Researcher: The target is a Mycobacterium aquaticum protein annotated as a polyketide cyclase/dehydrase and lipid transport protein, possibly just one domain of it. The binder is a nanobody, numbered sequentially along its chain.

Target sequence: MIEIGSRKRNLPAPPHVVFHDLVSPRSAGVRSWLHLLDDEVAPDVLERQESGHVVWSSLWPRRVDARITFELRQGGPGGGTDLRWTLTVDEPAPDESLTGHMRKRINTLIHAKLRYTYGQ

Starting nanobody: DVQLQASGGGSVQAGGSLRLSCVASQNIFRFYAMGWYRQVPGSQRERVALIAKDITNYAGSVEGRFTISRDNAKNSIYLQMNNLKPEDSAVYYCRAWGVRAYWGQGTQVTVSS

Structure prediction before any mutation:
Amino acid sequence: MIEIGSRKRNLPAPPHVVFHDLVSPRSAGVRSWLHLLDDEVAPDVLERQESGHVVWSSLWPRRVDARITFELRQGGPGGGTDLRWTLTVDEPAPDESLTGHMRKRINTLIHAKLRYTYGQ
Amino acid sequence: DVQLQASGGGSVQAGGSLRLSCVASQNIFRFYAMGWYRQVPGSQRERVALIAKDITNYAGSVEGRFTISRDNAKNSIYLQMNNLKPEDSAVYYCRAWGVRAYWGQGTQVTVSS
Repeated sequence: MIEIGSRKRNLPAPPHVVFHDLVSPRSAGVRSWLHLLDDEVAPDVLERQESGHVVWSSLWPRRVDARITFELRQGGPGGGTDLRWTLTVDEPAPDESLTGHMRKRINTLIHAKLRYTYGQ
Repeated sequence: DVQLQASGGGSVQAGGSLRLSCVASQNIFRFYAMGWYRQVPGSQRERVALIAKDITNYAGSVEGRFTISRDNAKNSIYLQMNNLKPEDSAVYYCRAWGVRAYWGQGTQVTVSS
């Protein structure tokens, strides 16, 4: 497997809250923050370590080999959670257009949709 | 541990057909995806066909000629290969993705012109 994307950003929620949302992304009632496109599927949680890391299966049926790893750490003096996502795939990597799309989708879901549920 | 047993390879003339089978030692319900890859000597393994739930995906070079299917009762996936070409000659491998990913042993397909 090879890494094709990674980003670290702070989320304004404690690690245990972020962890619970990542392992149960569809349990938020009728309206889930996990707004998938028509060509995406909900991930399975492949691995979990309480407030430490979570591994998702692929969102993309055309690249079932993709995995998204989330690493959670207590935020610094400002608090919250420092969250790093890492996207890995089997060789060969997708072309640059698809790779860019996949990265943007993860950022939108995590740093726009999920983050929005925590306020600002 | 999970074992994947691929079979159904052999020699055929161009234009012929073969059906590959891959039997899992455990219930394939445990896998969120399964598929077929192929490899010729000196090259990387090439993705041929994938199945996840009811969604299938094919490499462009085999689309319209190959069909992946799943039989949960037999813990198996299949690759029906029609209108075979010499370029389809390779070792074919099945793969399964669950908590862990697994490879089957290869089965040789040889297409003579």

Where does it sit?

Modeller: On a patch of strands and loops where the target's nonpolar Leu46, Pro61 and Val64 lie among charged Asp65, Arg67 and Asp90. All the structures and binding effects here are computed, with nothing measured.

Researcher: The binder's Ala33, in CDR1, rests against target Val64. Does A33D reduce the predicted affinity?

Modeller: Yes, it reduces it, and the mutant has no reliable placement on the target. A carboxylate beside valine would probably give up water without gaining a polar partner.

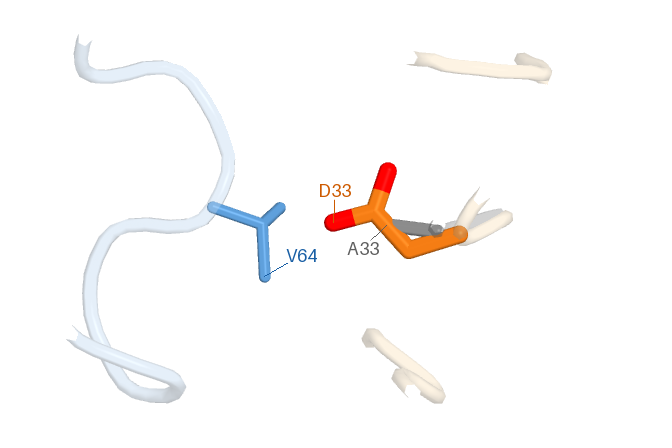
A33D overlaid on the earlier pose near target Val64, with the old side chain gray, the new one orange and target residues blue. In every panel, a dashed line is a polar contact in that particular model; a bond that most other predictions lack is treated as absent in the text.

Researcher: Next come Y32A, A52I and R95K together. Binder Tyr32 lies against target Leu46 and Ser57 and hydrogen-bonds to Val64's backbone. Binder Ala52 grazes Val64, and binder Arg95 forms a salt bridge with target Asp90. Should I expect a boost?

Modeller: No, expect a decline, with the pose uncertain. Losing the tyrosine ring or altering the salt bridge could matter, but this mutant can't separate the three substitutions.

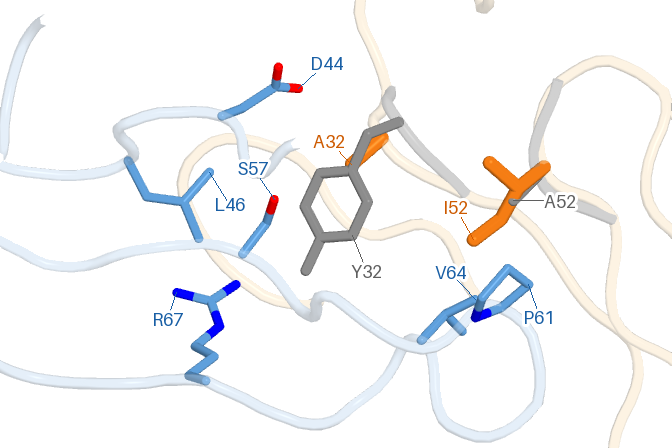
Y32A and A52I overlaid on the earlier pose, with target Leu46, Ser57, Pro61 and Val64.

Researcher: Y32E alone replaces that ring and its bond to target Val64. Explain briefly how it changes binding.

Modeller: It erodes predicted binding, and no dependable pose emerges. Glutamate can't supply the ring's broad surface against target Leu46, and ordinarily can't donate a hydrogen bond as the hydroxyl can.

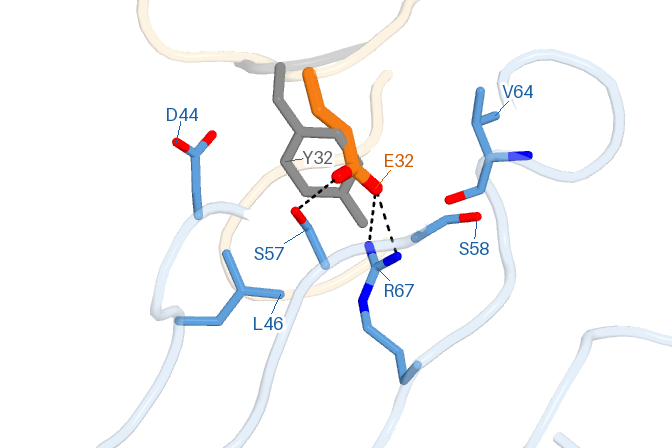
Y32E with target Asp44, Leu46, Ser57 and Val64.

Researcher: Binder Leu50, in CDR2, also touches target Val64. What does L50W do to binding?

Modeller: It weakens it in the prediction, leaving the nanobody's position unclear. Tryptophan keeps the nonpolar character, so its bulk and rigid shape are the likelier problem.

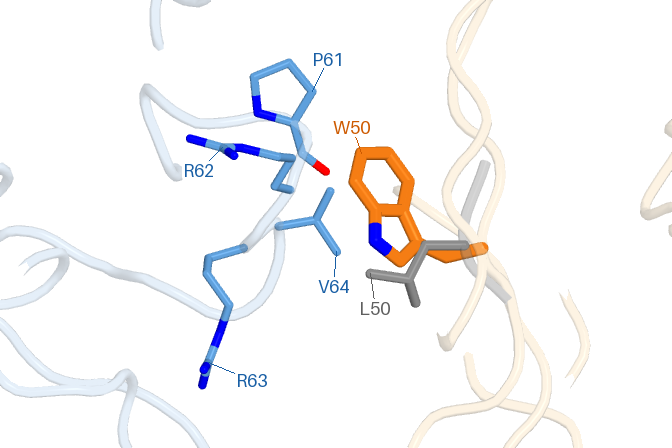
L50W overlaid on the earlier pose, with target Pro61, Arg62, Arg63 and Val64.

Researcher: In CDR3, the backbone of binder Gly98 hydrogen-bonds to target Arg67. Tighter or looser after G98P?

Modeller: Looser, as modelled, and without a trustworthy pose. Proline restricts the backbone and lacks an amide hydrogen, either of which could disturb how this loop meets Arg67.

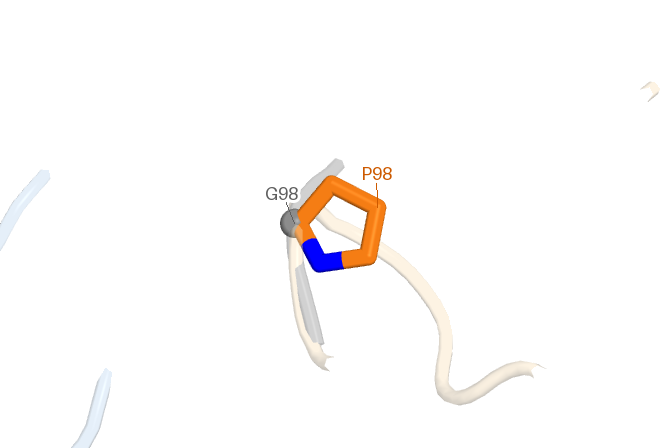
G98P overlaid on the earlier pose, with no target residue near enough to draw.

Researcher: Binder Ala52, in CDR2, only brushes target Val64. Is the A52L mutant better, worse or the same as the running best, still our starting design?

Modeller: Better, by prediction, so it becomes the running best. Leucine reaches target Val41, Pro61 and Val64, probably covering nonpolar surface that alanine is too short to use.

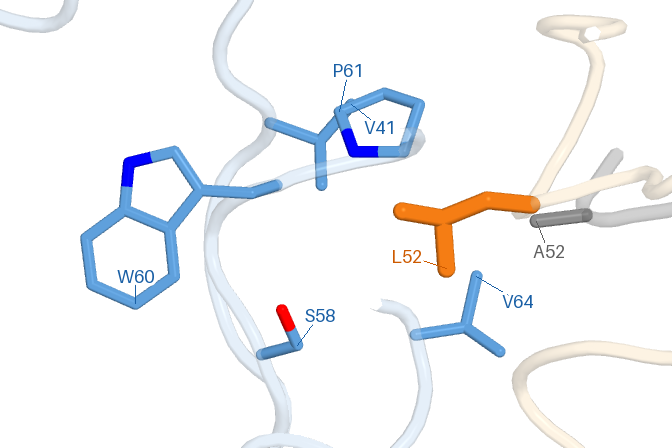
A52L with target Val41, Trp60, Pro61 and Val64.

Researcher: Y32I puts a nonpolar side chain where the binder's tyrosine meets target Leu46, Ser57 and the Val64 backbone. Does it reduce affinity?

Modeller: Yes, the predicted affinity falls, and the docking is doubtful. Since glutamate and isoleucine both fare worse, the position seems to need tyrosine's combination of reach, flat ring and hydroxyl.

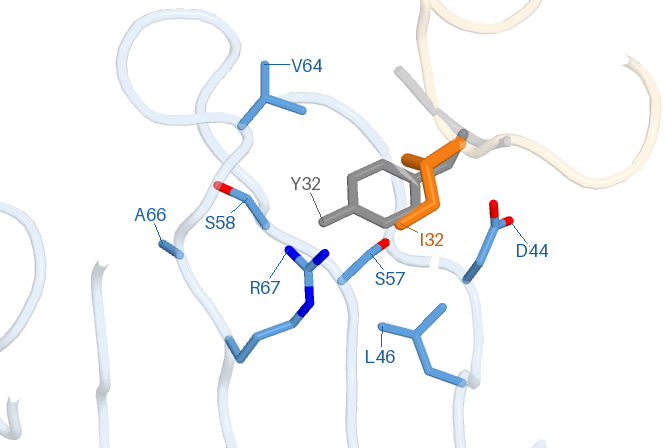
Y32I with target Leu46, Ser57, Val64 and Arg67.

Researcher: Binder Ala101, in CDR3, has no consistent contact with the target. Should I expect A101S to boost binding?

Modeller: Yes, a boost is predicted, and it carries forward. Serine makes no lasting contact either, so the gain has no direct explanation. Elsewhere, binder Tyr32 gains packing against target Val64, binder Leu50 reaches target Pro61, and the framework's Arg47 hydrogen-bonds to Pro61's backbone. Binder Ala33 and Leu52 leave Val64, and Leu52 also leaves Pro61.

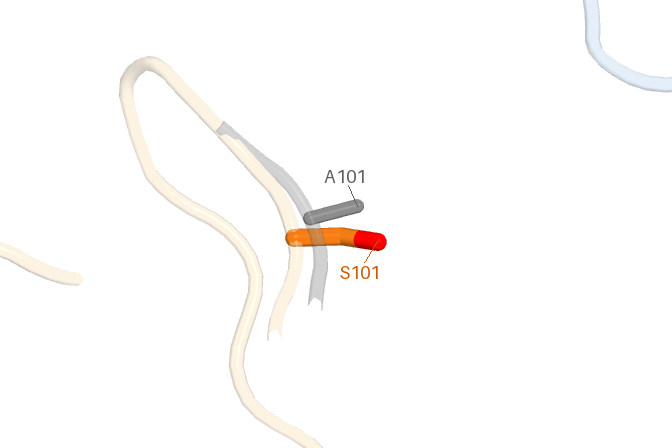
A101S, with no target residue near enough to draw.

Researcher: Now F29N, N57L and V99L. Binder Phe29 and Asn57 make no regular contact, while binder Val99 bonds to target Arg67 through its backbone. How does the set change binding?

Modeller: It boosts computed binding, and all three join the running best. Binder Leu57 settles against target Pro61. Binder Leu99 keeps the backbone bond and adds packing against target Leu46 and Glu47, while Asn29 stays out of contact. The extra buried surface plausibly helps, though no single substitution can take the credit.

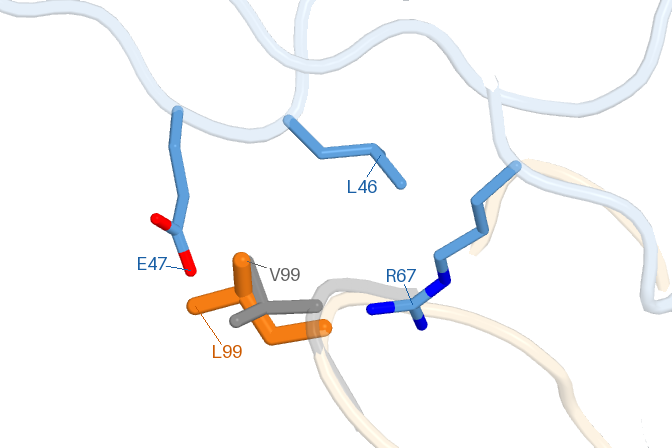
V99L with target Leu46, Glu47 and Arg67.

Researcher: What does G98S do, at the binder glycine whose backbone holds target Arg67?

Modeller: Nothing notable; predicted binding holds steady, and the running best keeps glycine. The backbone bond survives, so the loop apparently accepts a small side chain without profiting from it.

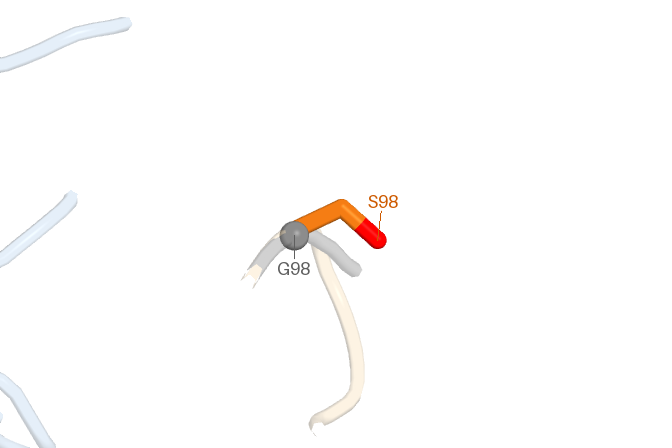
G98S, with no target residue near enough to draw.

Researcher: Binder Leu50 now touches both target Pro61 and Val64. Tighter or looser after L50F?

Modeller: Looser, the prediction says. Phenylalanine keeps Val64 but loses Pro61. Binder Tyr32 loses its hold on Val64, although binder Ala33 regains contact there. Binder Arg47 trades its Pro61 bond for a salt bridge with target Asp65, coming close to the like-charged target Arg63. As with tryptophan, an aromatic ring seems to crowd this spot.

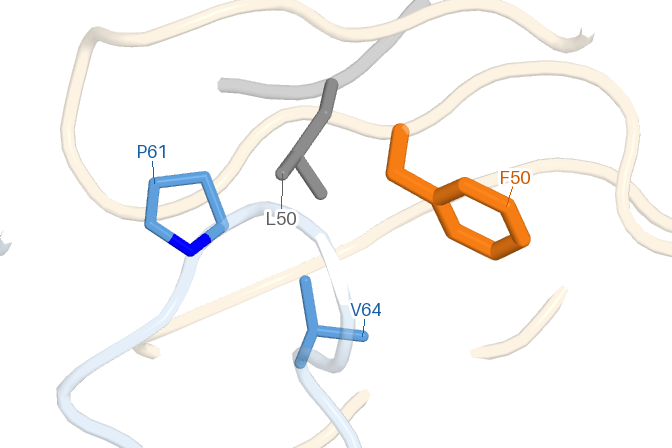
L50F with target Pro61 and Val64.

Researcher: Binder Trp97, in CDR3, lies against target Val64 and Asp65. Is the W97F mutant better, worse or the same as the running best?

Modeller: Far better, as computed, and it takes over as the running best. Phenylalanine keeps the same partners while its neighbours rearrange. Binder Leu99 gives up its backbone bond to target Arg67 and reaches target Val55. Binder Ser101 and the backbone of binder Arg100 now hydrogen-bond to Arg67. The smaller ring may let CDR3 seat more snugly.

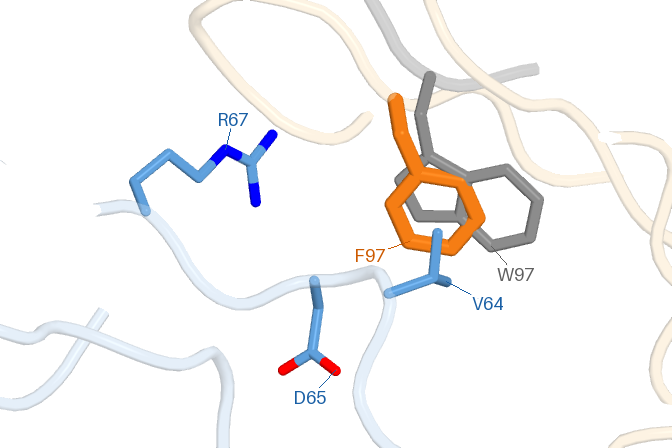
W97F with target Val64, Asp65 and Arg67.

Researcher: Binder Leu99 now sits against target Glu47 and Val55. Does L99Q reduce affinity?

Modeller: Yes, it sharply reduces the predicted affinity, and the nanobody shifts position. Glutamine finds no stable contact. Binder Arg100 and Ser101 lose their bonds to target Arg67, and Ser101 loses another to target Asp90. Leucine's nonpolar fit against the strands probably anchors the loop.

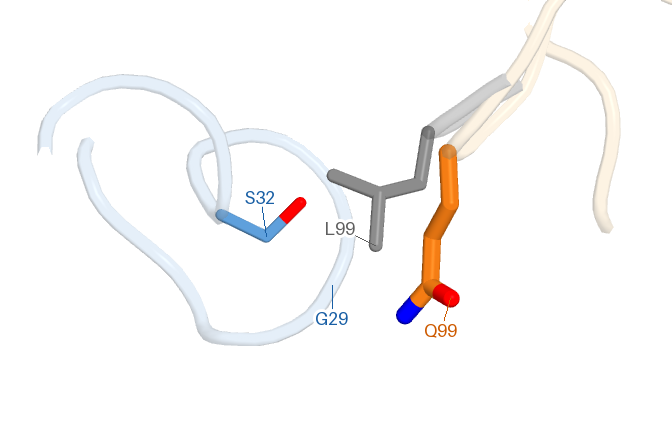
L99Q with the old binder overlaid on the new pose, near target Gly29 and Ser32.

Researcher: Take L57K, G98W and R100D together. Binder Leu57 covers target Pro61, and the backbones of binder Gly98 and Arg100 bond to target Arg67. Should I expect a boost?

Modeller: No, expect a steep decline, with no credible pose. A charge against proline, a bulky ring in the loop and a charge reversal are all possible causes, and none is isolated here.

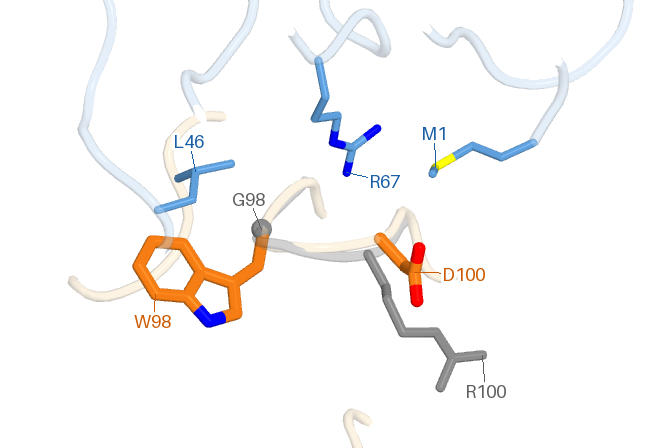
G98W and R100D overlaid on the earlier pose, with target Met1, Leu46 and Arg67.

Researcher: G98E adds an acid where the binder's backbone meets target Arg67. How does it change binding?

Modeller: It erodes modelled binding. The backbone bond remains, but no salt bridge forms. Binder Leu99 regains target Leu46 and its own backbone bond to Arg67, while binder Ser101 loses Arg67. An unpaired charge may be unsettling that network.

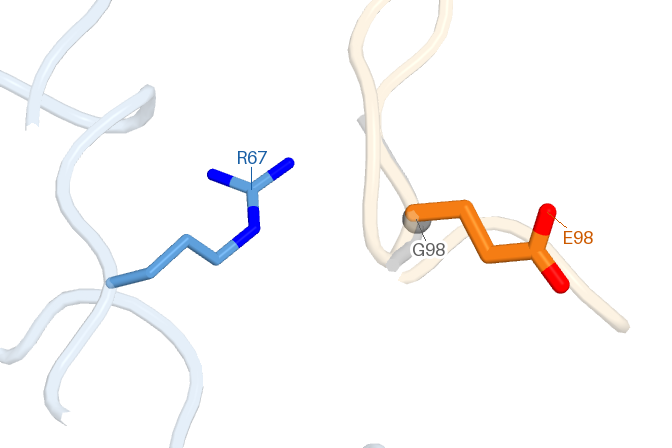
G98E with target Arg67.

Researcher: And what does G98L do, at that same backbone contact with target Arg67?

Modeller: Nothing notable in the prediction, so glycine stays. The bond persists, binder Leu99 adds a backbone bond to Arg67, and binder Leu52 returns to target Pro61, without a net gain. With serine and leucine both tolerated, this position seems to work mainly through its backbone.

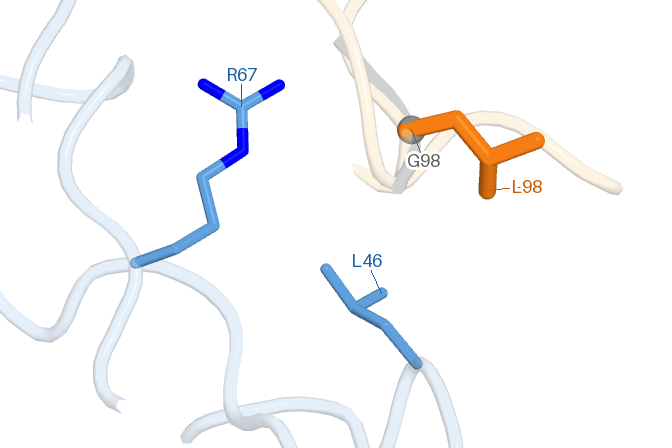
G98L with target Leu46 and Arg67.

Researcher: Consider L99I, R100N and S101L. Binder Leu99 contacts target Glu47 and Val55, binder Arg100's backbone bonds to target Arg67, and binder Ser101 bonds to target Arg67 and Asp90. Tighter or looser?

Modeller: Looser, by computation. Ile99 has a backbone bond to Arg67 in place of the packing, Asn100 only skims Arg67, and Leu101 leans on target Asp65 without serine's hydrogen bonds. Any of those losses could contribute.

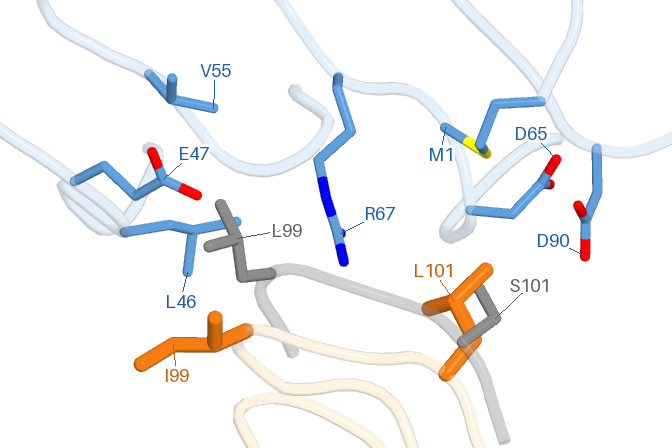
L99I and S101L with target Glu47, Val55, Asp65, Arg67 and Asp90.

Researcher: S101Q alone puts a longer polar side chain where the binder's serine bonds to target Arg67 and Asp90. Better, worse or the same as the running best?

Modeller: Far worse, as predicted. Glutamine instead lies against target Asp65 and bonds to its backbone. Binder Leu99 moves from target Val55 to Leu46 and regains its backbone bond to Arg67, while binder Arg100 loses its own. Glutamine is probably too long to fit where serine's hydroxyl sits.

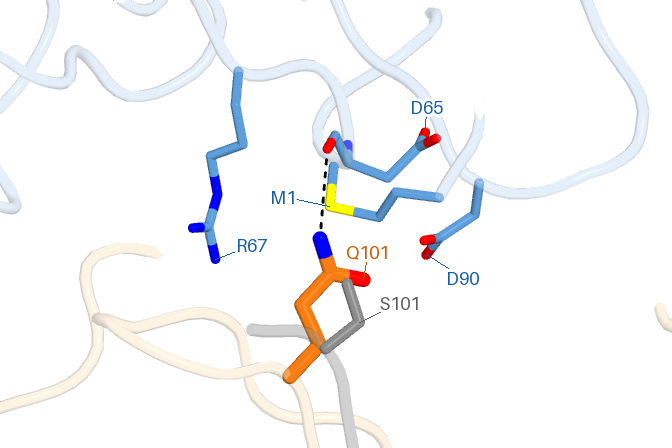
S101Q with target Asp65, Arg67 and Asp90.

Researcher: Which design comes out best overall?

Modeller: The one carrying F29N, A52L, N57L, W97F, V99L and A101S. It is predicted to bind far better than the start, and its interface is modelled with confidence.

Final nanobody: DVQLQASGGGSVQAGGSLRLSCVASQNINRFYAMGWYRQVPGSQRERVALILKDITLYAGSVEGRFTISRDNAKNSIYLQMNNLKPEDSAVYYCRAFGLRSYWGQGTQVTVSS

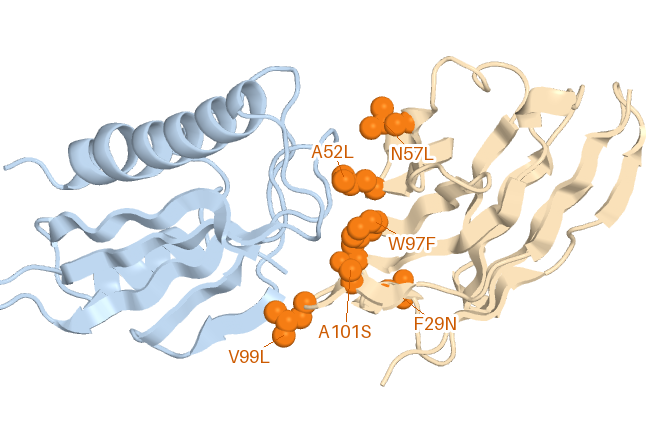
The whole final complex, with the target pale blue, the binder pale orange and side chains that differ from the start as orange spheres.

Researcher: So what does this target want from a binder?

Modeller: The predictions favor close-fitting nonpolar side chains around the target's Pro61 and Val64 loop. That means tyrosine at binder position 32, spanning target Leu46, Ser57 and Val64, and phenylalanine over tryptophan at 97. Leucines suit binder positions 50, 52 and 57, against target Val64, Val41 and Pro61 respectively, though 57 is never varied alone.

In CDR3, they favor leucine at 99 against target Glu47 and Val55, backbone bonds from 98 and 100 to target Arg67, and a short serine at 101 bridging Arg67 and Asp90. Binder Arg95 pairs with target Asp90, binder Lys53 with target Asp44 and the Ala42 backbone, and binder Arg47 with the target's Pro61 backbone, but none is tested individually.

The binder changes they disfavor are acids at 32, 33 or 98, isoleucine at 32, aromatic rings at 50, proline at 98, and glutamine at 99 or 101.